# Changing a minibinder against serine acetyltransferase

Bacterial serine acetyltransferase catalyses the first step in making cysteine from serine. The site addressed here was a surface of short strands and adjoining loops, and the binder was a helical protein of 90 residues.

Target sequence: MLEHYGLGVVIHPNVTIGNNVRIYQHVTVAVRSAIGSPHRIYIGNNVLIGAGAVIVSPENQGLSIGDNVKIGANAVVTKDVPSDTTVVGVPAIPIARTTSI

Starting binder: SSARIEFEGAYLIADVFEKYPELSEKIAKAAQEVAAEEAGKHHHMSPSERTIFITQKAMIRTLNKEKKDDKDAKKLIKKMKKEIKALEAQ

Backbone model:
Amino acid sequence: MLEHYGLGVVIHPNVTIGNNVRIYQHVTVAVRSAIGSPHRIYIGNNVLIGAGAVIVSPENQGLSIGDNVKIGANAVVTKDVPSDTTVVGVPAIPIARTTSI
Amino acid sequence: SSARIEFEGAYLIADVFEKYPELSEKIAKAAQEVAAEEAGKHHHMSPSERTIFITQKAMIRTLNKEKKDDKDAKKLIKKMKKEIKALEAQ
Repeated sequence: MLEHYGLGVVIHPNVTIGNNVRIYQHVTVAVRSAIGSPHRIYIGNNVLIGAGAVIVSPENQGLSIGDNVKIGANAVVTKDVPSDTTVVGVPAIPIARTTSI
Repeated sequence: SSARIEFEGAYLIADVFEKYPELSEKIAKAAQEVAAEEAGKHHHMSPSERTIFITQKAMIRTLNKEKKDDKDAKKLIKKMKKEIKALEAQ
């Protein structure tokens, strides 16, 4: 599901998106593909991608975003994100599960 | 903005992180500094263009400090400077 009619969202054709995915405005999903390359970015189910985030696959390989992932606004994702993970920042890294306090 | 510019900008970012993974923490620190310096500027940039812009400026700053004699770093810096100028000019 594209929030705000997908305003400014730029997605490479070689992207596979699961169910219940929310992509906020001005998100870029870039696959590094040569002509005829099979490399894809896979985005799982129940994923939220914050505004201004950039997801880009490494050269000569794909990239997988797991299920139940949250990608922070303006994050830069260049590596796989495991299921049930929230990542933020540049480069995007998991927010530590808090034992906080 | 053009999808090509955003894809090309993202590809350069991926190149730098892939080639210099040891610089990730320094780039993250520099990106925080650049974001603060550029706050309230470049209203013409979309949020993703701004993300690319800030990241590439941070990468250039870090590579200039840490990879002074690295020929590949100089090539990447040149490419990123060209992208930054294009983003500023639109």

All structures were computed, and so was every judgement of whether a change helped, harmed or preserved binding; nothing was measured. Each round altered the working design, meaning the best binder up to that point. Changes always refer to binder residues.

## Helix 1 and the target's strands

Round 1 made the change Ala10Ile in helix 1, where the alanine rested against target Val56. With this change, the binder was predicted to bind far less strongly. No reliable pose emerged, so the new contacts were unknown, but a branched side chain may have been too large for the space.

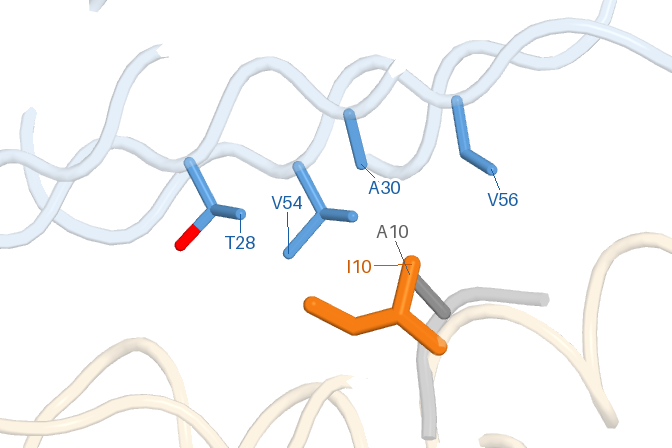
Ala10Ile near target Thr28, Ala30, Val54 and Val56, with the old side chain gray, the new one orange and target residues blue. These views use one predicted model apiece and draw its polar contacts as dashes; the discussion ignores those that don't recur across predictions.

Round 2 tested Phe7Tyr. The phenylalanine lay against target Val10, Ile11, His12, Thr28 and Ala30. The computed verdict was essentially unchanged binding, and phenylalanine stayed. Tyrosine gave up the packing on Ile11 and Thr28 but hydrogen-bonded to the backbone of Ile11 and His12, apparently an even trade.

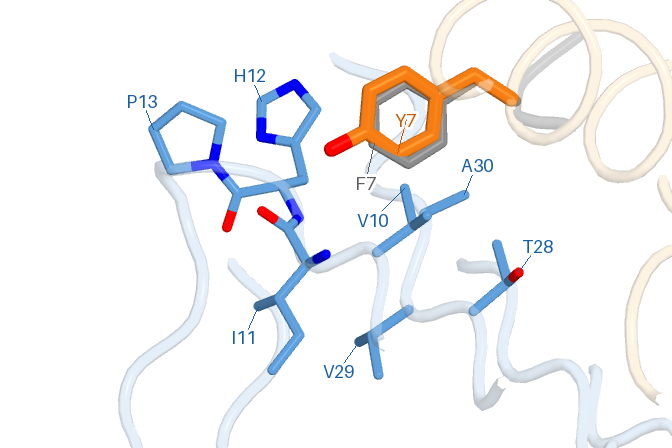
Phe7Tyr among target Val10, Ile11, His12, Thr28 and Ala30.

## Helices 2 and 3

Round 3 combined Ala28Leu/Ser48Val. Ala28, in helix 2, grazed target Val90 and Pro91. Ser48, in helix 3, hydrogen-bonded to target Thr28 and the His26 backbone and touched Gly52. The pair weakened predicted binding. Leucine reached Val90, while valine lay against His26 and Gly52 without either hydrogen bond. Losing the hydroxyl plausibly outweighed small contact gains elsewhere, although neither change was isolated.

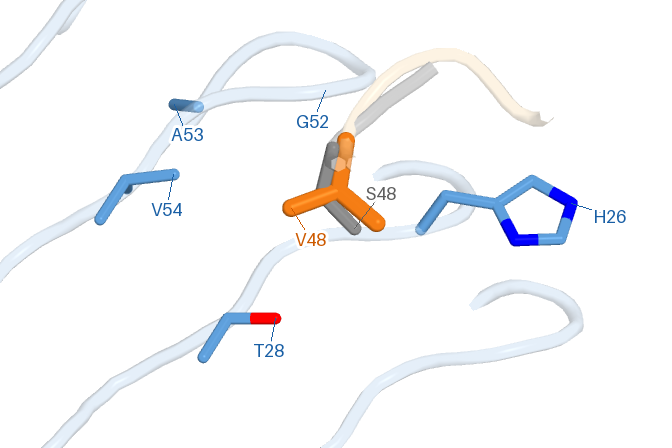
Ser48Val beside target His26, Thr28 and Gly52.

Round 4 introduced Ala31Val at a helix 2 position with no persistent target contact. Afterwards the predicted affinity was higher, and this became the working design. The valine met target Val90, and although binder Ser24 slipped off Pro91, the added hydrophobic contact probably more than compensated.

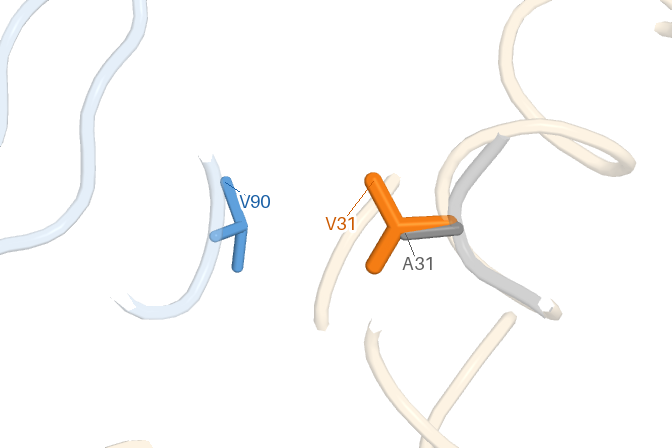
Ala31Val next to target Val90.

## Helix 1 and the target's loops

Round 5 tried Glu18Asp. In the working design, the glutamate formed a salt bridge with target Arg32 and lay near the like-charged Glu59. Modelled binding deteriorated. Aspartate kept the salt bridge and was no longer close to Glu59, so the contacts did not explain the loss.

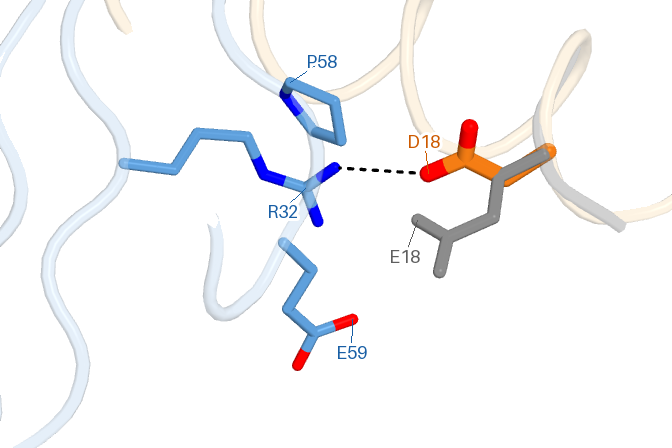
Glu18Asp with target Arg32, Pro58 and Glu59.

Round 6 paired Phe17Ile/Ser46Lys. Phe17 covered target Thr78, Val90 and Pro91, while Ser46, in the loop before helix 3, touched target His26. Relative to the working design, predicted binding moved sharply downward. Lysine still touched His26, but isoleucine failed to reach Val90. The missing ring may have mattered, though either change could have contributed.

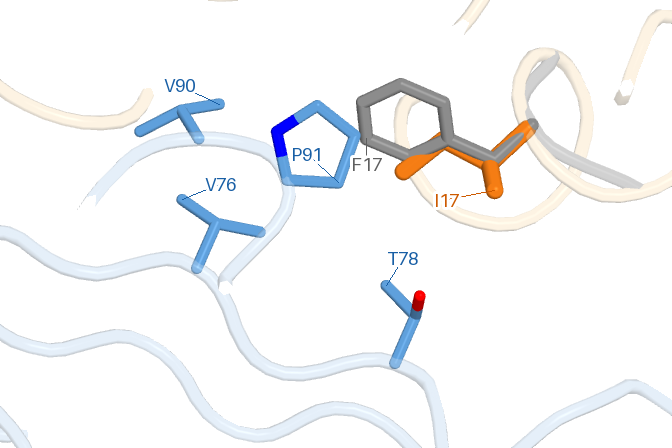
Phe17Ile facing target Thr78, Val90 and Pro91.

Round 7 replaced the same ring through the single change Phe17Leu. This binder was expected to hold the target less strongly. Like isoleucine, leucine retained target Thr78 and Pro91 but lost Val90, suggesting that spanning all three took the broad surface of an aromatic ring.

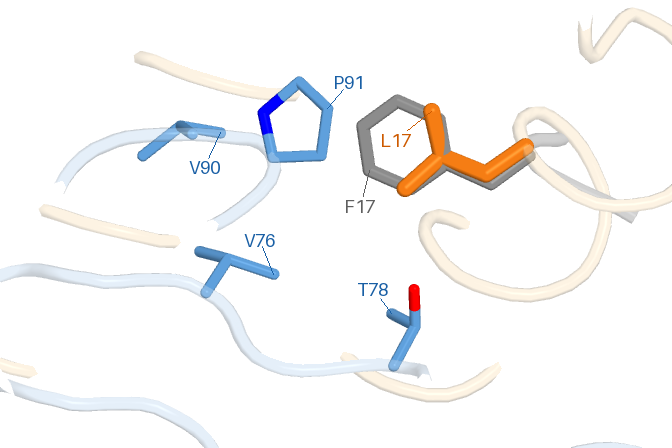
Phe17Leu facing target Thr78, Val90 and Pro91.

Round 8 examined Asp15Asn. The aspartate made a salt bridge with target Arg32 but also sat near target Glu59. The computed verdict was improved binding, and the change was carried forward. Asparagine held Arg32 through a hydrogen bond, so the neutral amide probably preserved a useful contact while relieving repulsion from Glu59.

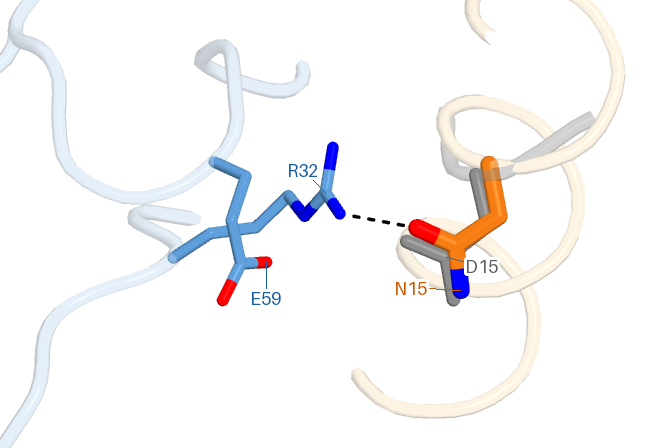
Asp15Asn with target Arg32 and Glu59.

## The margins and the outlying helix

Round 9 combined Ala3Tyr/Ala28Leu. Ala3, in helix 1, only brushed target Val10, as Ala28 did Val90 and Pro91. The pair greatly weakened modelled binding. Tyrosine settled against Val10 and leucine against Val90, while binder Glu6 lost a hydrogen bond to target Thr28. Extra contact thus brought no net benefit. Ala28Leu had now appeared in two unfavorable pairs, but never alone.

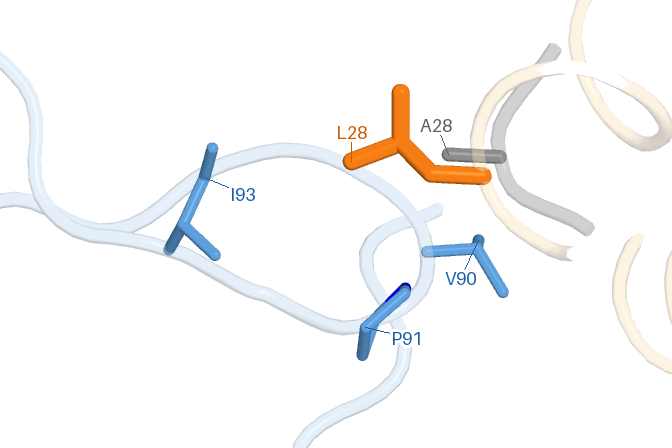
Ala28Leu near target Val90, Pro91 and Ile93.

Round 10 made Lys75Ala in helix 4, where the lysine had no lasting contact with the target. The expected affinity afterwards was about the same, and lysine was retained. Alanine made no contact either. The bond from binder Glu6 to target Thr28 disappeared again, which suggested that it was worth little.

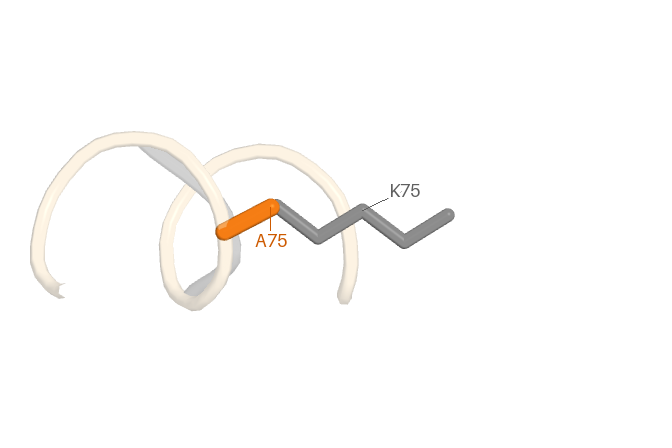
Lys75Ala, with no target residue near enough to be drawn.

Round 11 reversed a charge in helix 1 with Glu6Lys, replacing that hydrogen-bond partner of target Thr28. Predicted binding deteriorated. Lysine merely skimmed target Gly8, Val10 and Thr28. Because the bond had been dispensable in round 10, the positive charge or the longer side chain may have been responsible.

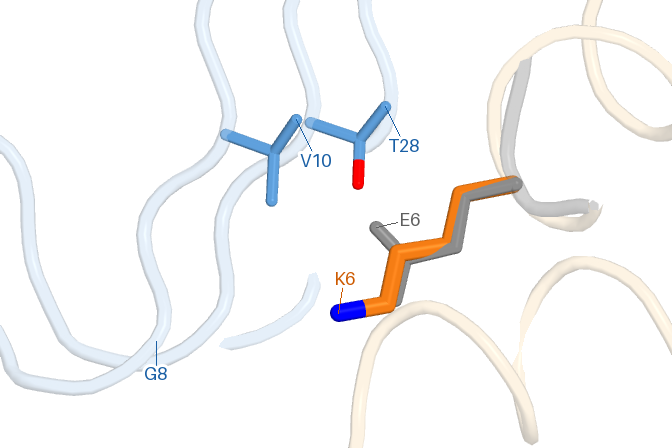
Glu6Lys near target Gly8, Val10 and Thr28.

## Helix 3 and the target's backbone

Round 12 tested Thr51Leu. The threonine hydrogen-bonded to the backbone of target Gly52 and rested on Val54 and Asn74. In the model, binding moved downward. Leucine added contact with target Val76 but could not make the hydrogen bond. Binder Ser48 also lost a backbone bond to target His26, binder Tyr11 left target Val56, and the Glu6 bond vanished, suggesting that the larger side chain unsettled the fit.

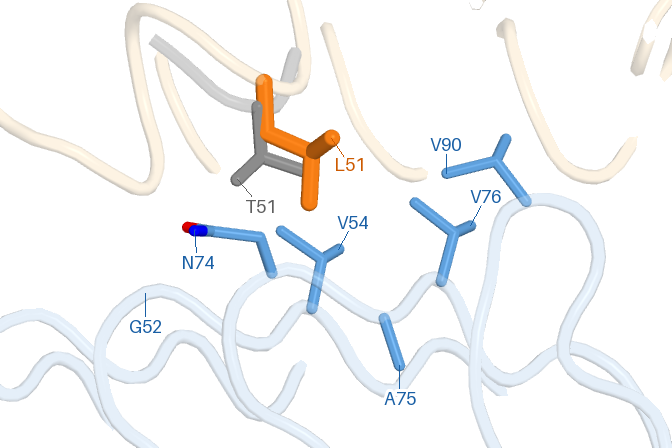
Thr51Leu among target Gly52, Val54, Asn74 and Val76.

Round 13 tried Ser48Leu. The serine touched target Gly52 and bonded to Thr28 and the His26 backbone, using its own backbone as well as its hydroxyl. With this change, the binder was predicted to bind much less strongly. Leucine lay on His26 and Thr28 without those bonds, and binder Thr51 and Ile52 both lost target Val54. Its bulk probably pushed helix 3 away from a surface that suited a small polar residue.

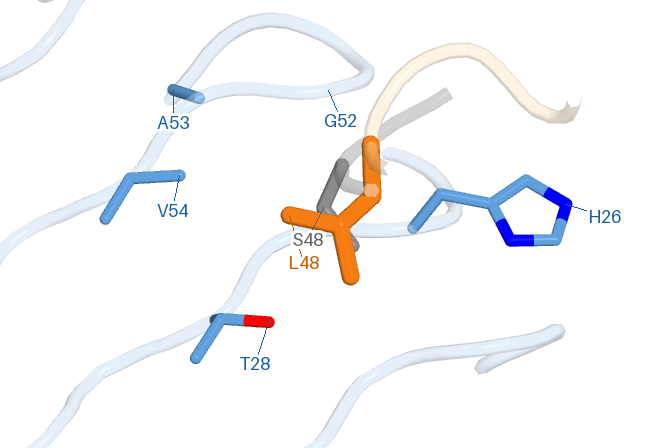
Ser48Leu beside target His26, Thr28, Gly52 and Val54.

## The surface around target Val56 and Arg32

Round 14 joined Ala14Tyr/Thr51Gln. Ala14, in helix 1, sat against target Arg32 and Val56, while Thr51 had its bond to Gly52 and its contacts with Val54 and Asn74. The computed verdict was greatly reduced binding. Tyrosine spread over target Val56, Ser57, Pro58 and Thr78, and binder Glu18 lost its salt bridge. Glutamine touched Asn74 and Val76 but missed Gly52 and Val54. Either change could have been costly.

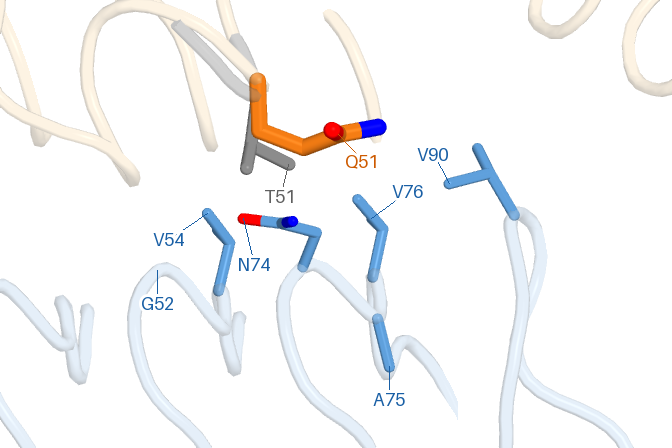
Thr51Gln among target Gly52, Val54, Asn74 and Val76.

Round 15 made Ala14Phe alone, replacing the methyl group that met target Arg32 and Val56. It weakened predicted binding severely. The ring touched the same residues as tyrosine had, and the Glu18 salt bridge broke again. An aromatic side chain here probably crowded the target, making its additional contacts a poor guide to fit.

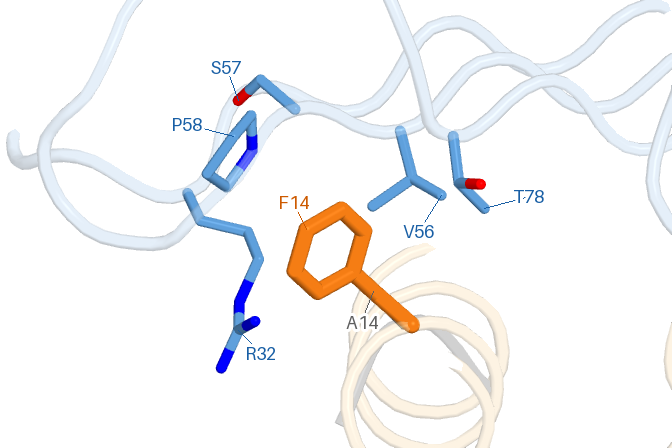
Ala14Phe near target Arg32, Val56, Ser57, Pro58 and Thr78.

Round 16 tested Glu18Ala. The glutamate now paired with target Arg32 and hydrogen-bonded to the Glu59 backbone. After the change, the computed affinity was about the same, and glutamate was kept. Alanine only grazed target Pro58, while binder Ala14 lost Arg32 and Thr51 lost Asn74. The salt bridge apparently offered little net benefit, so its loss alone was unlikely to explain the results at position 14.

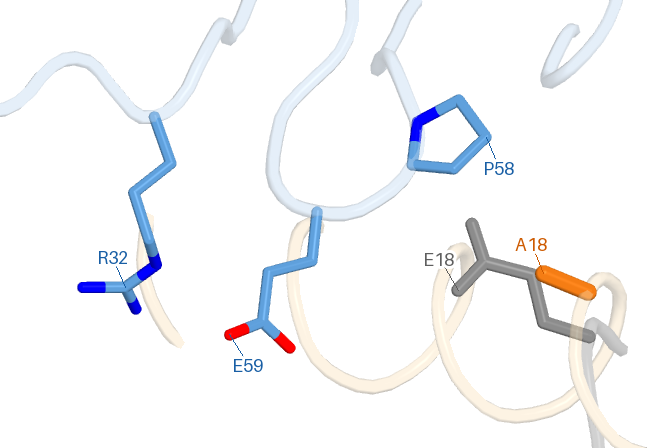
Glu18Ala with target Arg32, Pro58 and Glu59.

Round 17 combined Glu18Asp/Gln32Ala, altering the same glutamate and a helix 2 glutamine that had no stable target contact. Modelled binding deteriorated markedly. Aspartate kept the bridge to target Arg32 but lost the Glu59 backbone bond, and the new alanine made no contact. Since alanine at position 18 had also lacked that bond, the contacts left the loss unexplained. Aspartate's low helix propensity may have contributed, here and in round 5.

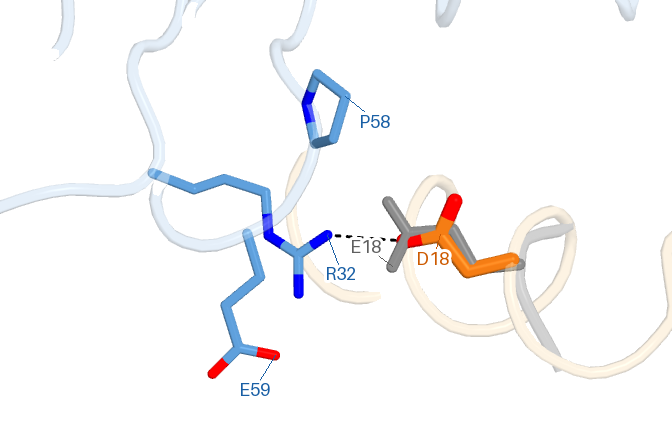
Glu18Asp with target Arg32, Pro58 and Glu59.

## The loops at target His26 and Pro91

Round 18 made Pro47Met/Phe53Val in helix 3. Pro47 touched target His26, whereas Phe53 had no regular target contact. Per the model, binding moved upward, and both changes entered the working design. Methionine lay across target His26, Ala51 and Gly52 and made a backbone hydrogen bond to His26, while valine stayed clear of the target. Methionine's reach and its backbone NH, which proline lacks, offered a plausible explanation, but the gain belonged to the pair.

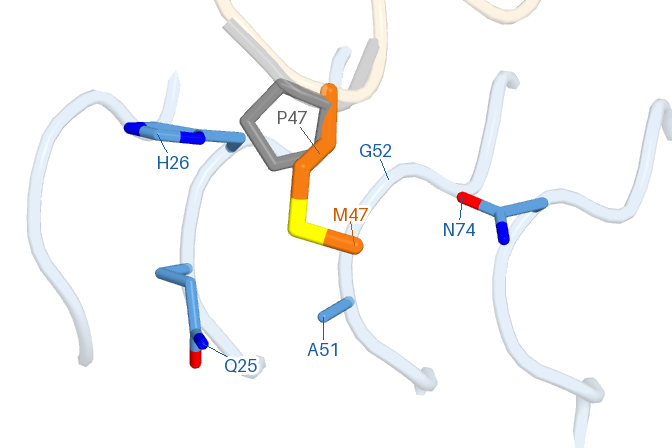
Pro47Met near target His26, Ala51 and Gly52.

Round 19 tried Ser24Thr in helix 2, where the serine scarcely met target Pro91. This binder was expected to bind about as strongly as the working design, so serine remained. Threonine sat more firmly on Pro91, but binder Thr51 lost target Asn74, and the two small effects may have cancelled.

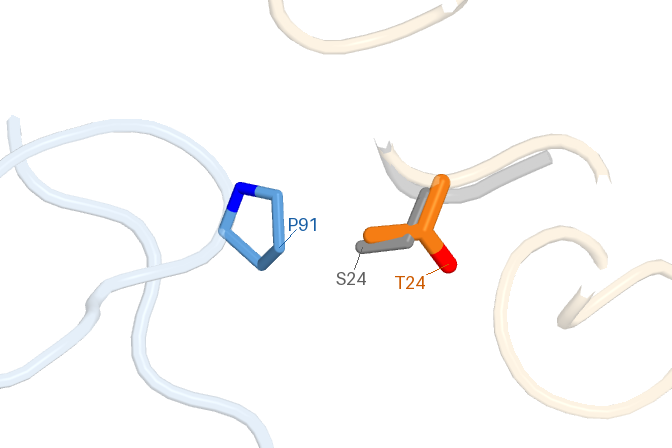
Ser24Thr next to target Pro91.

## What the target wants from a binder

The best design carried Asp15Asn/Ala31Val/Pro47Met/Phe53Val. It had a confidently modelled interface and was predicted to bind far better than the starting binder.

Final binder: SSARIEFEGAYLIANVFEKYPELSEKIAKAVQEVAAEEAGKHHHMSMSERTIVITQKAMIRTLNKEKKDDKDAKKLIKKMKKEIKALEAQ

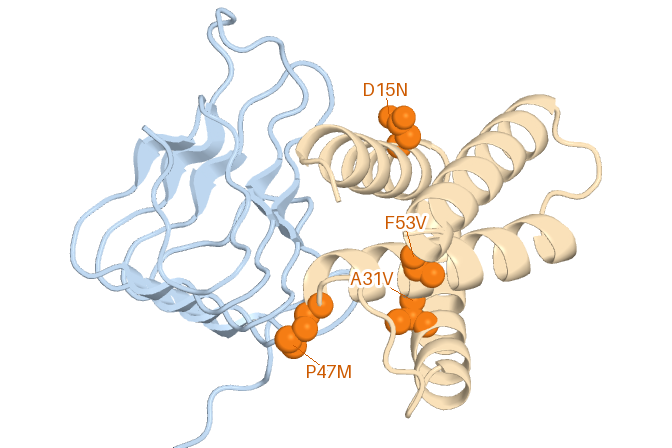
The whole final complex, with the target pale blue, the binder pale orange and side chains that differ from the start as orange spheres.

Along helix 1, the predictions favored rings at position 7, over target Val10, His12 and Ala30, and at position 17, across Thr78, Val90 and Pro91. Between them, they favored alanine at positions 10 and 14, against target Val56, and neutral asparagine at 15, which bound Arg32 without placing a charge near Glu59. Binder Tyr11 also lay on target Ala30, Val31, Arg32 and Val56, but was never varied.

In helices 2 and 3, the predictions favored valine at position 31 against target Val90, and small hydroxyl-bearing residues at 48 and 51 to bond with the backbone of target His26 and Gly52. Methionine at 47 was supported only together with valine at 53. Binder Ile52 and Thr55 supplied untested packing on target Val54 and Val90.

The changes to avoid, by these predictions, were added bulk at positions 10, 14, 48 and 51, an aliphatic replacement for Phe17, lysine at 6 and aspartate at 18. Touching more of the target was not enough, and the computed gains came where new contacts left the close fit and the backbone hydrogen bonds of helix 3 intact.